# Reading a minibinder interface on a DUF4157 domain

An arginine stands out on one loop of our target, a positive charge in a site rich in leucines and aromatic rings. The target is a DUF4157 domain-containing protein from Actinomycetota, and the binder is a 63-residue minibinder. Every structure and outcome here comes from computation, with no affinity measured.

Target: MGAGLRGRDRVRQVVNVLTLATPLGLLLARLGHARLHPGPHGTIVAAGYRSRFPAPRAPALTIGDVILLRLDDAALATRPQLLAHEARHSVQWAWLLGVAGFPLAYGLATLWSLATVRDTALGNVFERRAGLVAGGYLAPEPDGR

Starting binder: MPPFEDPEDVIEYIIHFVVLSGFFLAYVKLGVSLEEIEKAYYDFENNPDGLESFIDFLRRHFQ

This is the structural model for those sequences.
Amino acid sequence: MGAGLRGRDRVRQVVNVLTLATPLGLLLARLGHARLHPGPHGTIVAAGYRSRFPAPRAPALTIGDVILLRLDDAALATRPQLLAHEARHSVQWAWLLGVAGFPLAYGLATLWSLATVRDTALGNVFERRAGLVAGGYLAPEPDGR
Amino acid sequence: MPPFEDPEDVIEYIIHFVVLSGFFLAYVKLGVSLEEIEKAYYDFENNPDGLESFIDFLRRHFQ
Repeated sequence: MGAGLRGRDRVRQVVNVLTLATPLGLLLARLGHARLHPGPHGTIVAAGYRSRFPAPRAPALTIGDVILLRLDDAALATRPQLLAHEARHSVQWAWLLGVAGFPLAYGLATLWSLATVRDTALGNVFERRAGLVAGGYLAPEPDGR
Repeated sequence: MPPFEDPEDVIEYIIHFVVLSGFFLAYVKLGVSLEEIEKAYYDFENNPDGLESFIDFLRRHFQ
């Protein structure tokens, strides 16, 4: 991704700080002993995250502008779209005004996906908008989609 | 984002953010050290009654 930040990236960053989503993500990164690096679109990658919470089975998760990674560098290299997928969740955190909105809405979307297609992710609007292939929930189509 | 397998995973996910918010408030409002918060988080993470451990933490600091 490019190094420059667009205006929408700055707005997202400000909203995620003011709603305390990014500060909570940074606290969790500290509690999980992660190392911080710059991420795409002005997000923060917290690599080497070692706590099982939240979502112990997720290889990566996003809280505000913080992308917590459980994958090591070798595993991450096999999933070149994962960080872009997680960065799209940072926008969703900002639209839903942090911890007051996003975790509840995401949970409801998960229950909706279970009820409609019997899968926690394939019908989840947040995962679909972040990219199901990029997130590892679907294999790429032969044409690279 | 987190793969969930059943509805209980959604509840646990939401509860964890409540717990995180409590630790955050203890840090920023009460000045509880990160070392103490880290120990309390470890106890929450590894205790079968993790919520009780968290509630005890709150009781000690938010009297």

That arginine is the target's R57. Substitutions always refer to the binder, and each design is compared with the parent sequence, the best one so far.

## P3V and Y13F

Problem: Binder P3 rests on target R57 and A58, and binder Y13 on target P54, P103 and Y106. Would these substitutions hurt binding?

Solution: Yes, they are predicted to hurt. V3 loses A58, while F13 keeps the tyrosine's partners. The lost packing or the missing hydroxyl could be responsible.

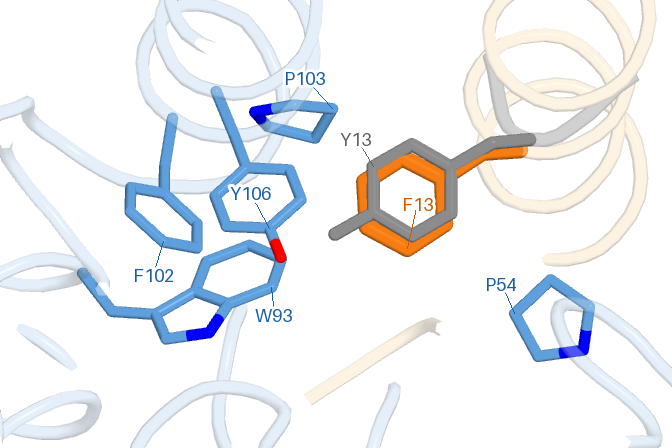
Y13F near target P54, P103 and Y106, with the old side chain gray, the new one orange and target residues blue. Throughout, dashed lines are the polar contacts of just the one model drawn; the discussion ignores those that don't recur across predictions.

## P7I, D9A and Y41R

Problem: Binder P7 grazes target L111, and D9 forms a salt bridge with target R57. Binder Y41 lies against target L28, L31 and S51, hydrogen-bonding to the serine. What do these substitutions do to affinity?

Solution: They lower predicted affinity sharply, leaving no reliable pose. Alanine cannot form a salt bridge, and arginine may suit the leucines poorly.

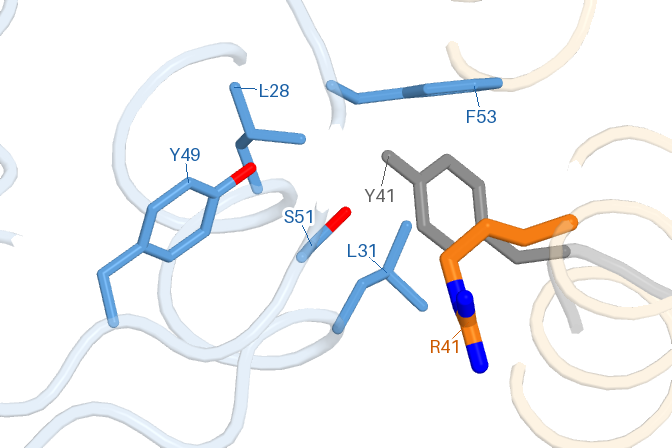
Y41R near target L28, L31 and S51.

## E8K and Y13W

Problem: Binder E8 has no lasting target contact, while Y13 sits among target P54, P103 and Y106. Is this pair likely to strengthen binding?

Solution: Yes, that is the prediction, and both carry forward. W13 keeps those partners and adds a hydrogen bond to the P103 backbone. K8 stays out of contact, so the indole is the likelier contributor, though neither is tested alone.

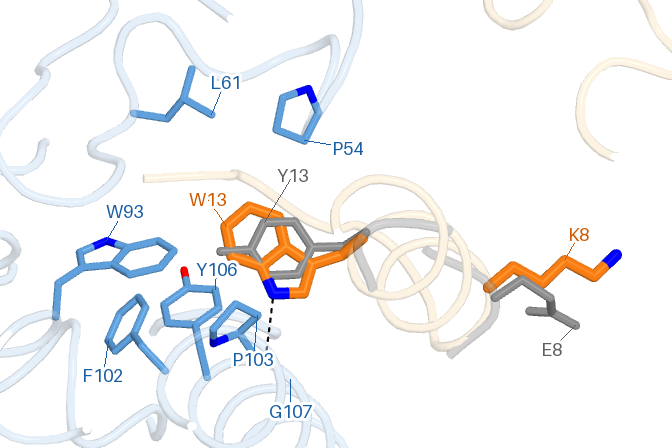
Y13W and E8K, with target P54, P103 and Y106.

## M1V, L20M and E38F

Problem: Binder M1 nestles among target L61, T62, H89, F102 and Y106. Binder L20 touches target L24, L27 and L28, and E38 makes polar contacts with target R30 and H33. Would these substitutions weaken the hold?

Solution: Yes, predicted binding suffers badly, and no dependable pose emerges. Valine may lack methionine's reach, and phenylalanine cannot replace the salt bridge to R30.

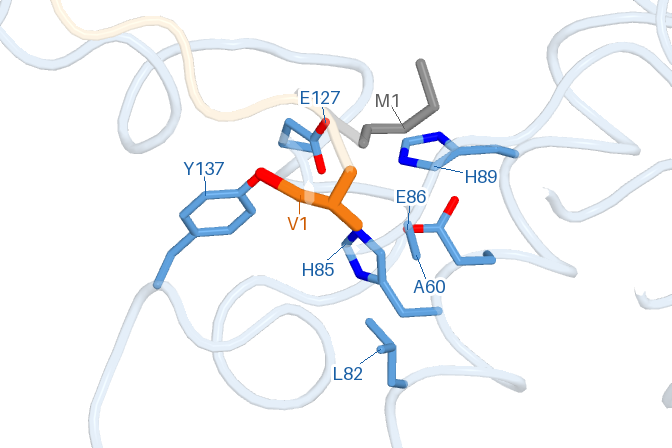
M1V near target A60, H89 and E127.

## L20Y, L34Y and E38F

Problem: Binder L20 meets the target's leucines, L34 brushes target L27, and E38 pairs with target R30 and H33. What do three aromatic rings do to affinity?

Solution: Predicted affinity plunges, and the pose is uncertain. Crowding is plausible, but we cannot blame any one ring.

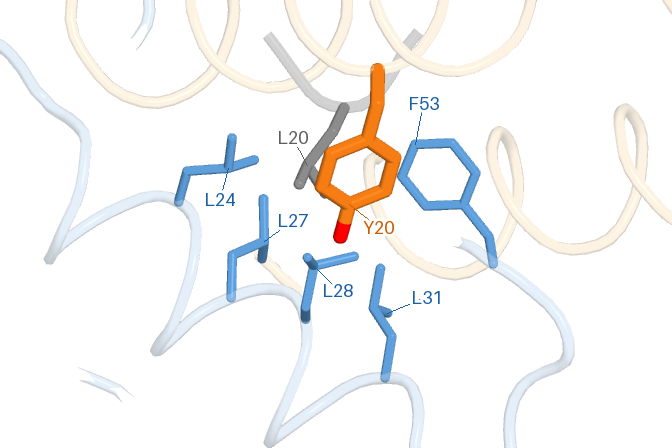
L20Y near target L24, L27 and L28.

## M1N, I14F and E45F

Problem: Binder M1 fills its pocket, I14 touches target P103 and L104, and E45 hydrogen-bonds to target S51 and R52. Are these substitutions likely to tighten binding?

Solution: No, they are expected to weaken it greatly. N1 merely grazes target Y137, F14 loses P103, and F45 loses S51. The emptied pocket seems the largest loss.

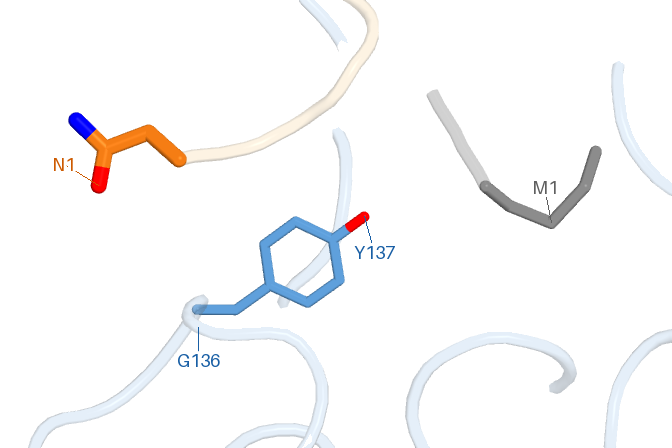
M1N near target G136 and Y137, with the old binder laid onto the new pose.

## L20K and F24H

Problem: Binder L20 and F24 share target L24 and L27, and F24 also reaches target L20 and P23. Would these substitutions hurt?

Solution: Yes, they are predicted to hurt severely, with no convincing pose. Polar side chains probably make poor partners for this greasy surface.

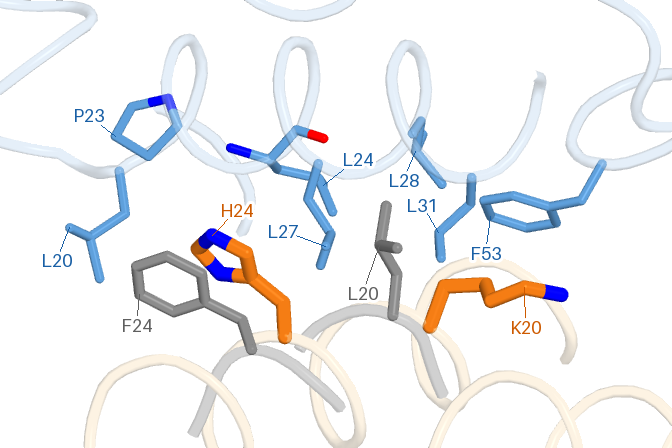
F24H and L20K near target P23, L24, L27 and L28.

## P2V, V10L and E12W

Problem: Binder P2 touches target A55 and Y106, V10 lies on target G107, T110 and L111, and E12 has no steady partner. What happens to affinity?

Solution: It falls steeply in the prediction, and the binder finds no clear placement. Perhaps leucine is too long where valine closely approaches the glycine.

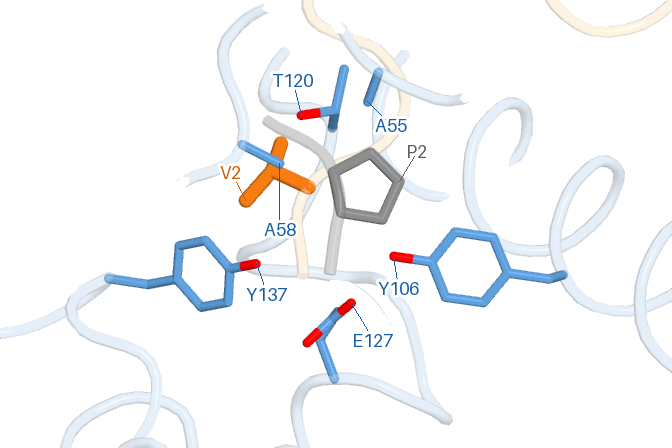
P2V near target A55 and Y106.

## P2A, D9E and E38Q

Problem: Binder P2 leans on target A55 and Y106, D9 pairs with target R57, and E38 with target R30 and H33. Is stronger binding expected?

Solution: Yes, it is predicted, and this becomes the parent sequence. The A2 backbone hydrogen-bonds to target Y106 and Y137, E9 keeps the salt bridge, and Q38 turns to the target's L31 backbone. Removing proline frees a backbone NH, which may help.

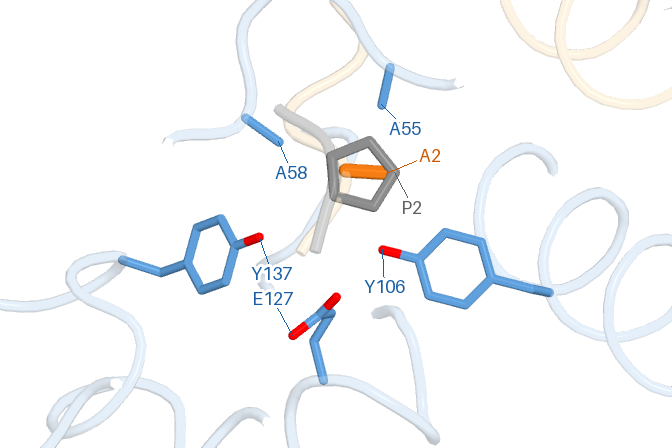
P2A near target A55, Y106 and Y137.

## M1L and E45A

Problem: Binder M1 occupies the pocket by target H89 and F102, while E45 contacts target S51, R52 and F53. Would these substitutions hurt binding?

Solution: Yes, a large loss is predicted, without a trustworthy pose. The pocket may prefer an unbranched chain, though alanine also removes E45's side-chain hydrogen bonding.

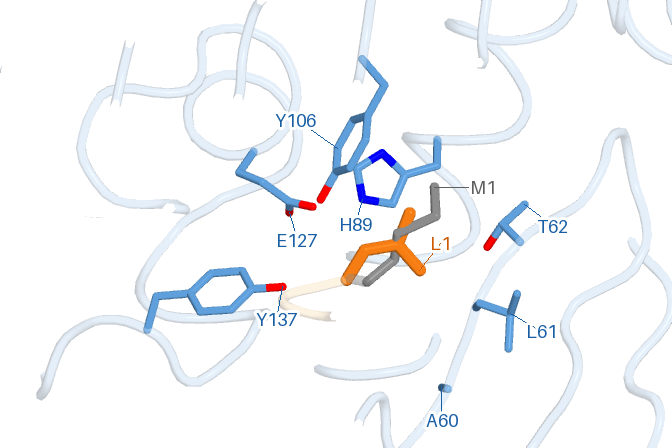
M1L near target L61, T62 and H89.

## D6Y and L20F

Problem: Binder D6 skims target L114, and binder L20 touches target L28. What do these substitutions do to affinity?

Solution: They lower it greatly in the model, which settles on no pose. Either ring might be too bulky, but there are no contacts to confirm this.

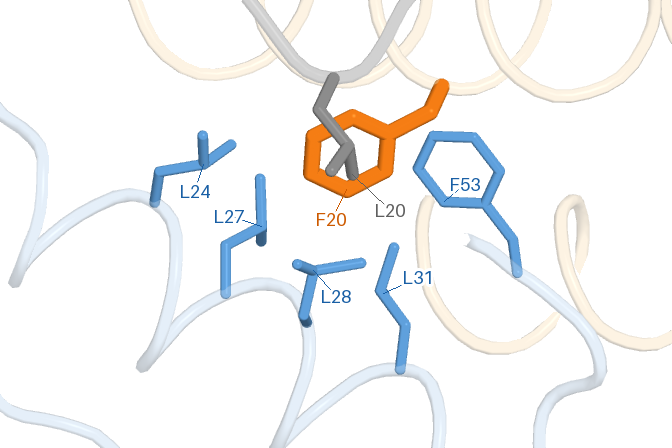
L20F near target L24, L27 and L28.

## E5D and F23Y

Problem: Binder E5 forms a salt bridge with target R57, and F23 just reaches target L27. Is this pair likely to strengthen binding?

Solution: No, it is predicted to weaken it. Both contacts persist, so they explain little. Binder A2 loses its hydrogen bond to target Y137, perhaps because the N-terminal loop shifts.

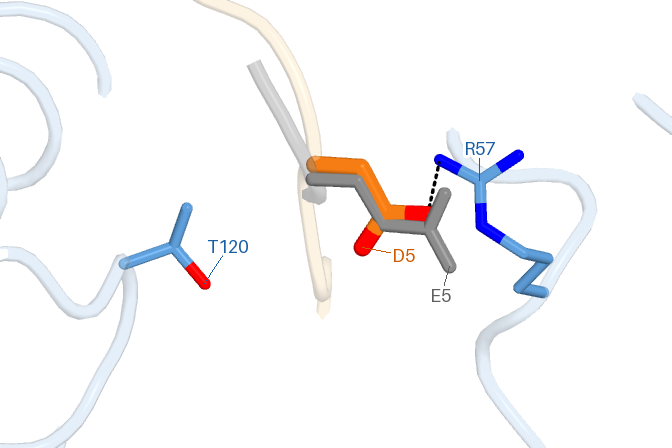
E5D near target R57 and T120.

## E5L, E9K and L20I

Problem: Binder E5 and E9 both pair with target R57, and binder L20 rests on target L28. Would these substitutions loosen the complex?

Solution: Yes, predicted binding is far weaker, and the pose is unresolved. Both acids are gone, and lysine probably repels the arginine.

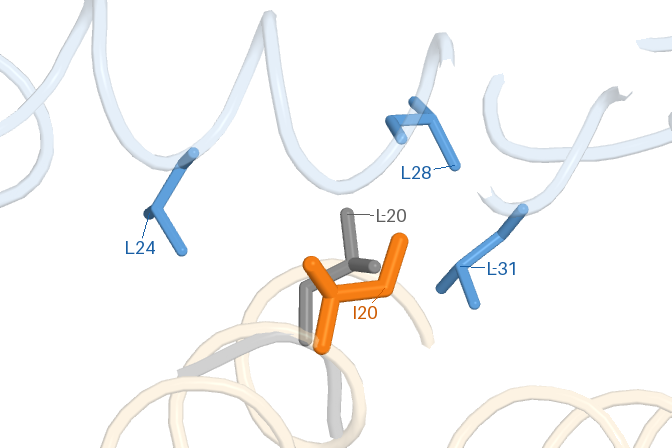
L20I near target L24, L28 and L31, with the variant laid onto the earlier design's pose.

## P3G, H16D and Q38E

Problem: Binder P3 contacts target R57 and A58, H16 touches target L28, F53 and P54, and Q38 meets target L31. What does this set do to affinity?

Solution: It raises predicted affinity, giving a new parent sequence. G3 makes only glancing contact, D16 keeps F53 and P54, and E38 regains the salt bridge to target R30. That bridge or a more flexible loop may outweigh the lost packing.

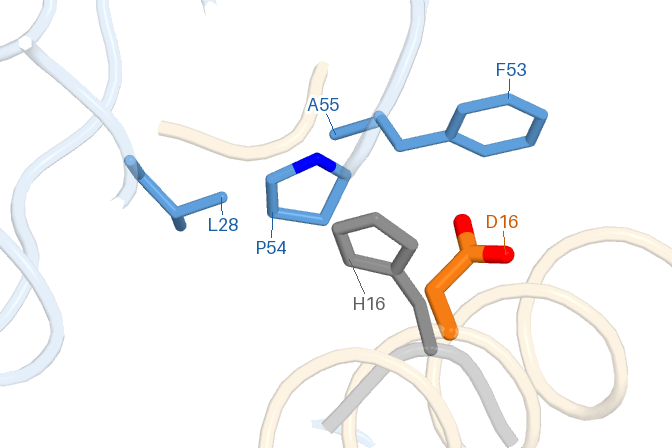
H16D near target L28, F53 and P54.

## F24L, I37V and E38I

Problem: Binder F24 covers target L20, P23, L24 and L27. Binder I37 and E38 touch target L31, and E38 pairs with target R30. Are these substitutions predicted to strengthen binding?

Solution: No, predicted binding is weaker. Position 24 loses target L20, V37 loses L31, and I38 has no salt bridge. These small losses may add up.

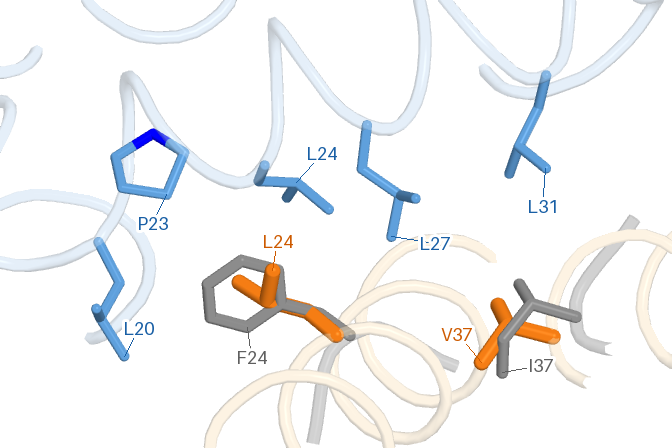
F24L and I37V near target L20, P23, L27 and L31.

## F4I, E9D and L20H

Problem: Binder F4 lies on target Y106, T110 and T120, E9 pairs with target R57, and binder L20 touches target L28 and P54. Would these substitutions hurt?

Solution: Yes, they are predicted to hurt considerably. I4 loses Y106, D9 keeps the salt bridge but packs less, and H20 adds target F53. Lost aromatic packing and a polar ring beside leucine are both plausible costs.

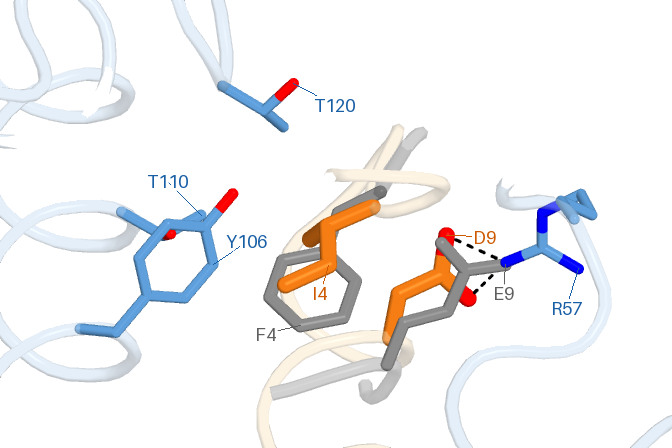
F4I and E9D near target R57, Y106, T110 and T120.

## E5A, L34K and Y41H

Problem: Binder E5 pairs with target R57, L34 leans on target R30, and Y41 touches target L31 and hydrogen-bonds to S51. What happens to affinity?

Solution: Predicted affinity drops a long way. H41 preserves the tyrosine's contacts, but A5 loses the salt bridge and K34 puts positive charge beside R30. Electrostatics is the likely explanation.

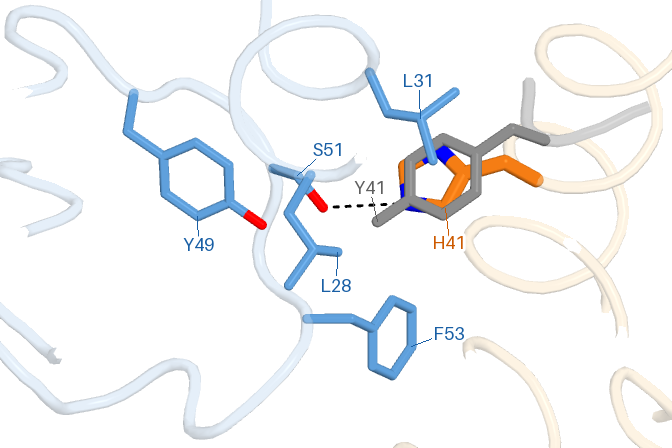
Y41H near target L31 and S51.

## D6F and F44Y

Problem: Binder D6 grazes target T120, and F44 rests against target F53. Is this pair likely to strengthen binding?

Solution: No, it is expected to weaken it greatly, and no credible pose remains. The cause is unclear, although both designs with a ring at position 6 fare badly.

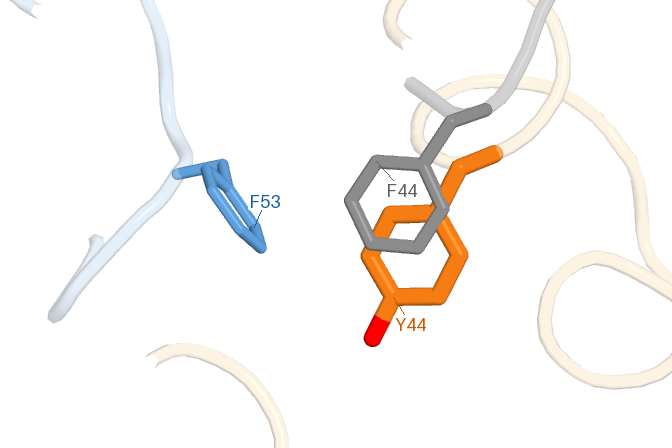
F44Y near target F53.

## S21L, L34P and Y41L

Problem: Binder S21 brushes target V99, L34 touches target R30, and Y41 contacts target L31 and S51. Would these substitutions hurt binding?

Solution: No, they should help, and the predicted gain makes this the parent sequence. L21 packs against target L24 and V99, P34 keeps R30, and L41 moves to target F53. Added hydrophobic contact may more than repay the lost hydrogen bond to S51.

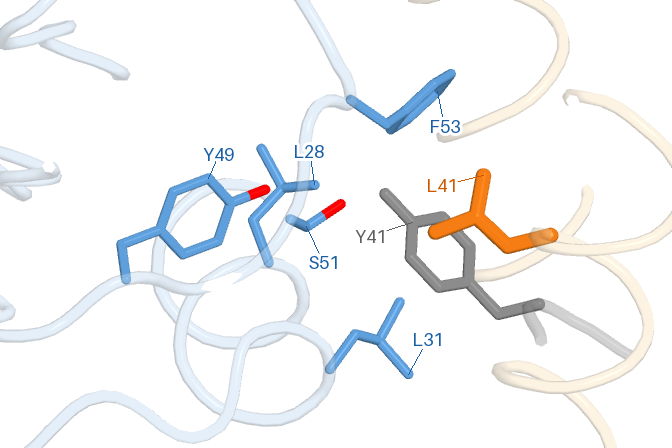
Y41L near target L31, S51 and F53.

## What the predictions favor

That last design is the best overall, with a confidently modelled interface and far better predicted binding than the start. It carries P2A, P3G, E8K, D9E, Y13W, H16D, S21L, L34P and Y41L.

Final binder: MAGFEDPKEVIEWIIDFVVLLGFFLAYVKLGVSPEEIEKALYDFENNPDGLESFIDFLRRHFQ

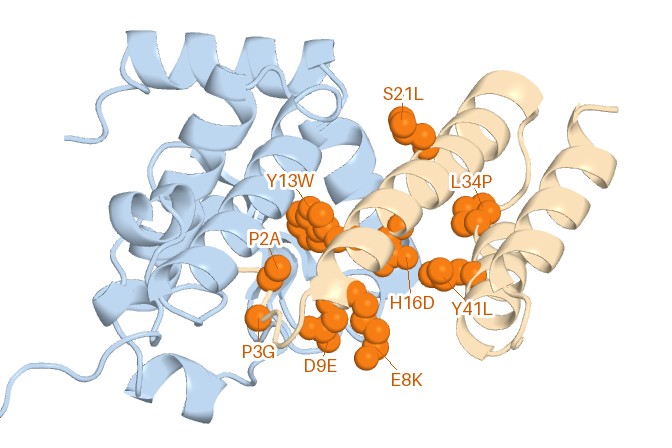
The whole final complex, target pale blue and binder pale orange, with side chains that differ from the start as orange spheres.

Because substitutions come in groups, each preference is an inference. At the binder's N-terminus, the predictions favor methionine at 1 in the pocket around target H89 and F102, small residues at 2 and 3, and phenylalanine at 4 against target Y106. Glutamates at 5 and 9 suit target R57.

Along the first helix, they favor compact V10, tryptophan at 13 to hydrogen-bond with the target's P103 backbone, and hydrophobic I14, F17, L20, L21 and F24. On the second, binder L41 and F44 cover target F53, while position 38 works as glutamate or glutamine.

The predictions argue against replacing binder M1 or L20, adding rings at 6 or 38, removing the acids facing target R57, and placing positive charge beside target R57 or R30.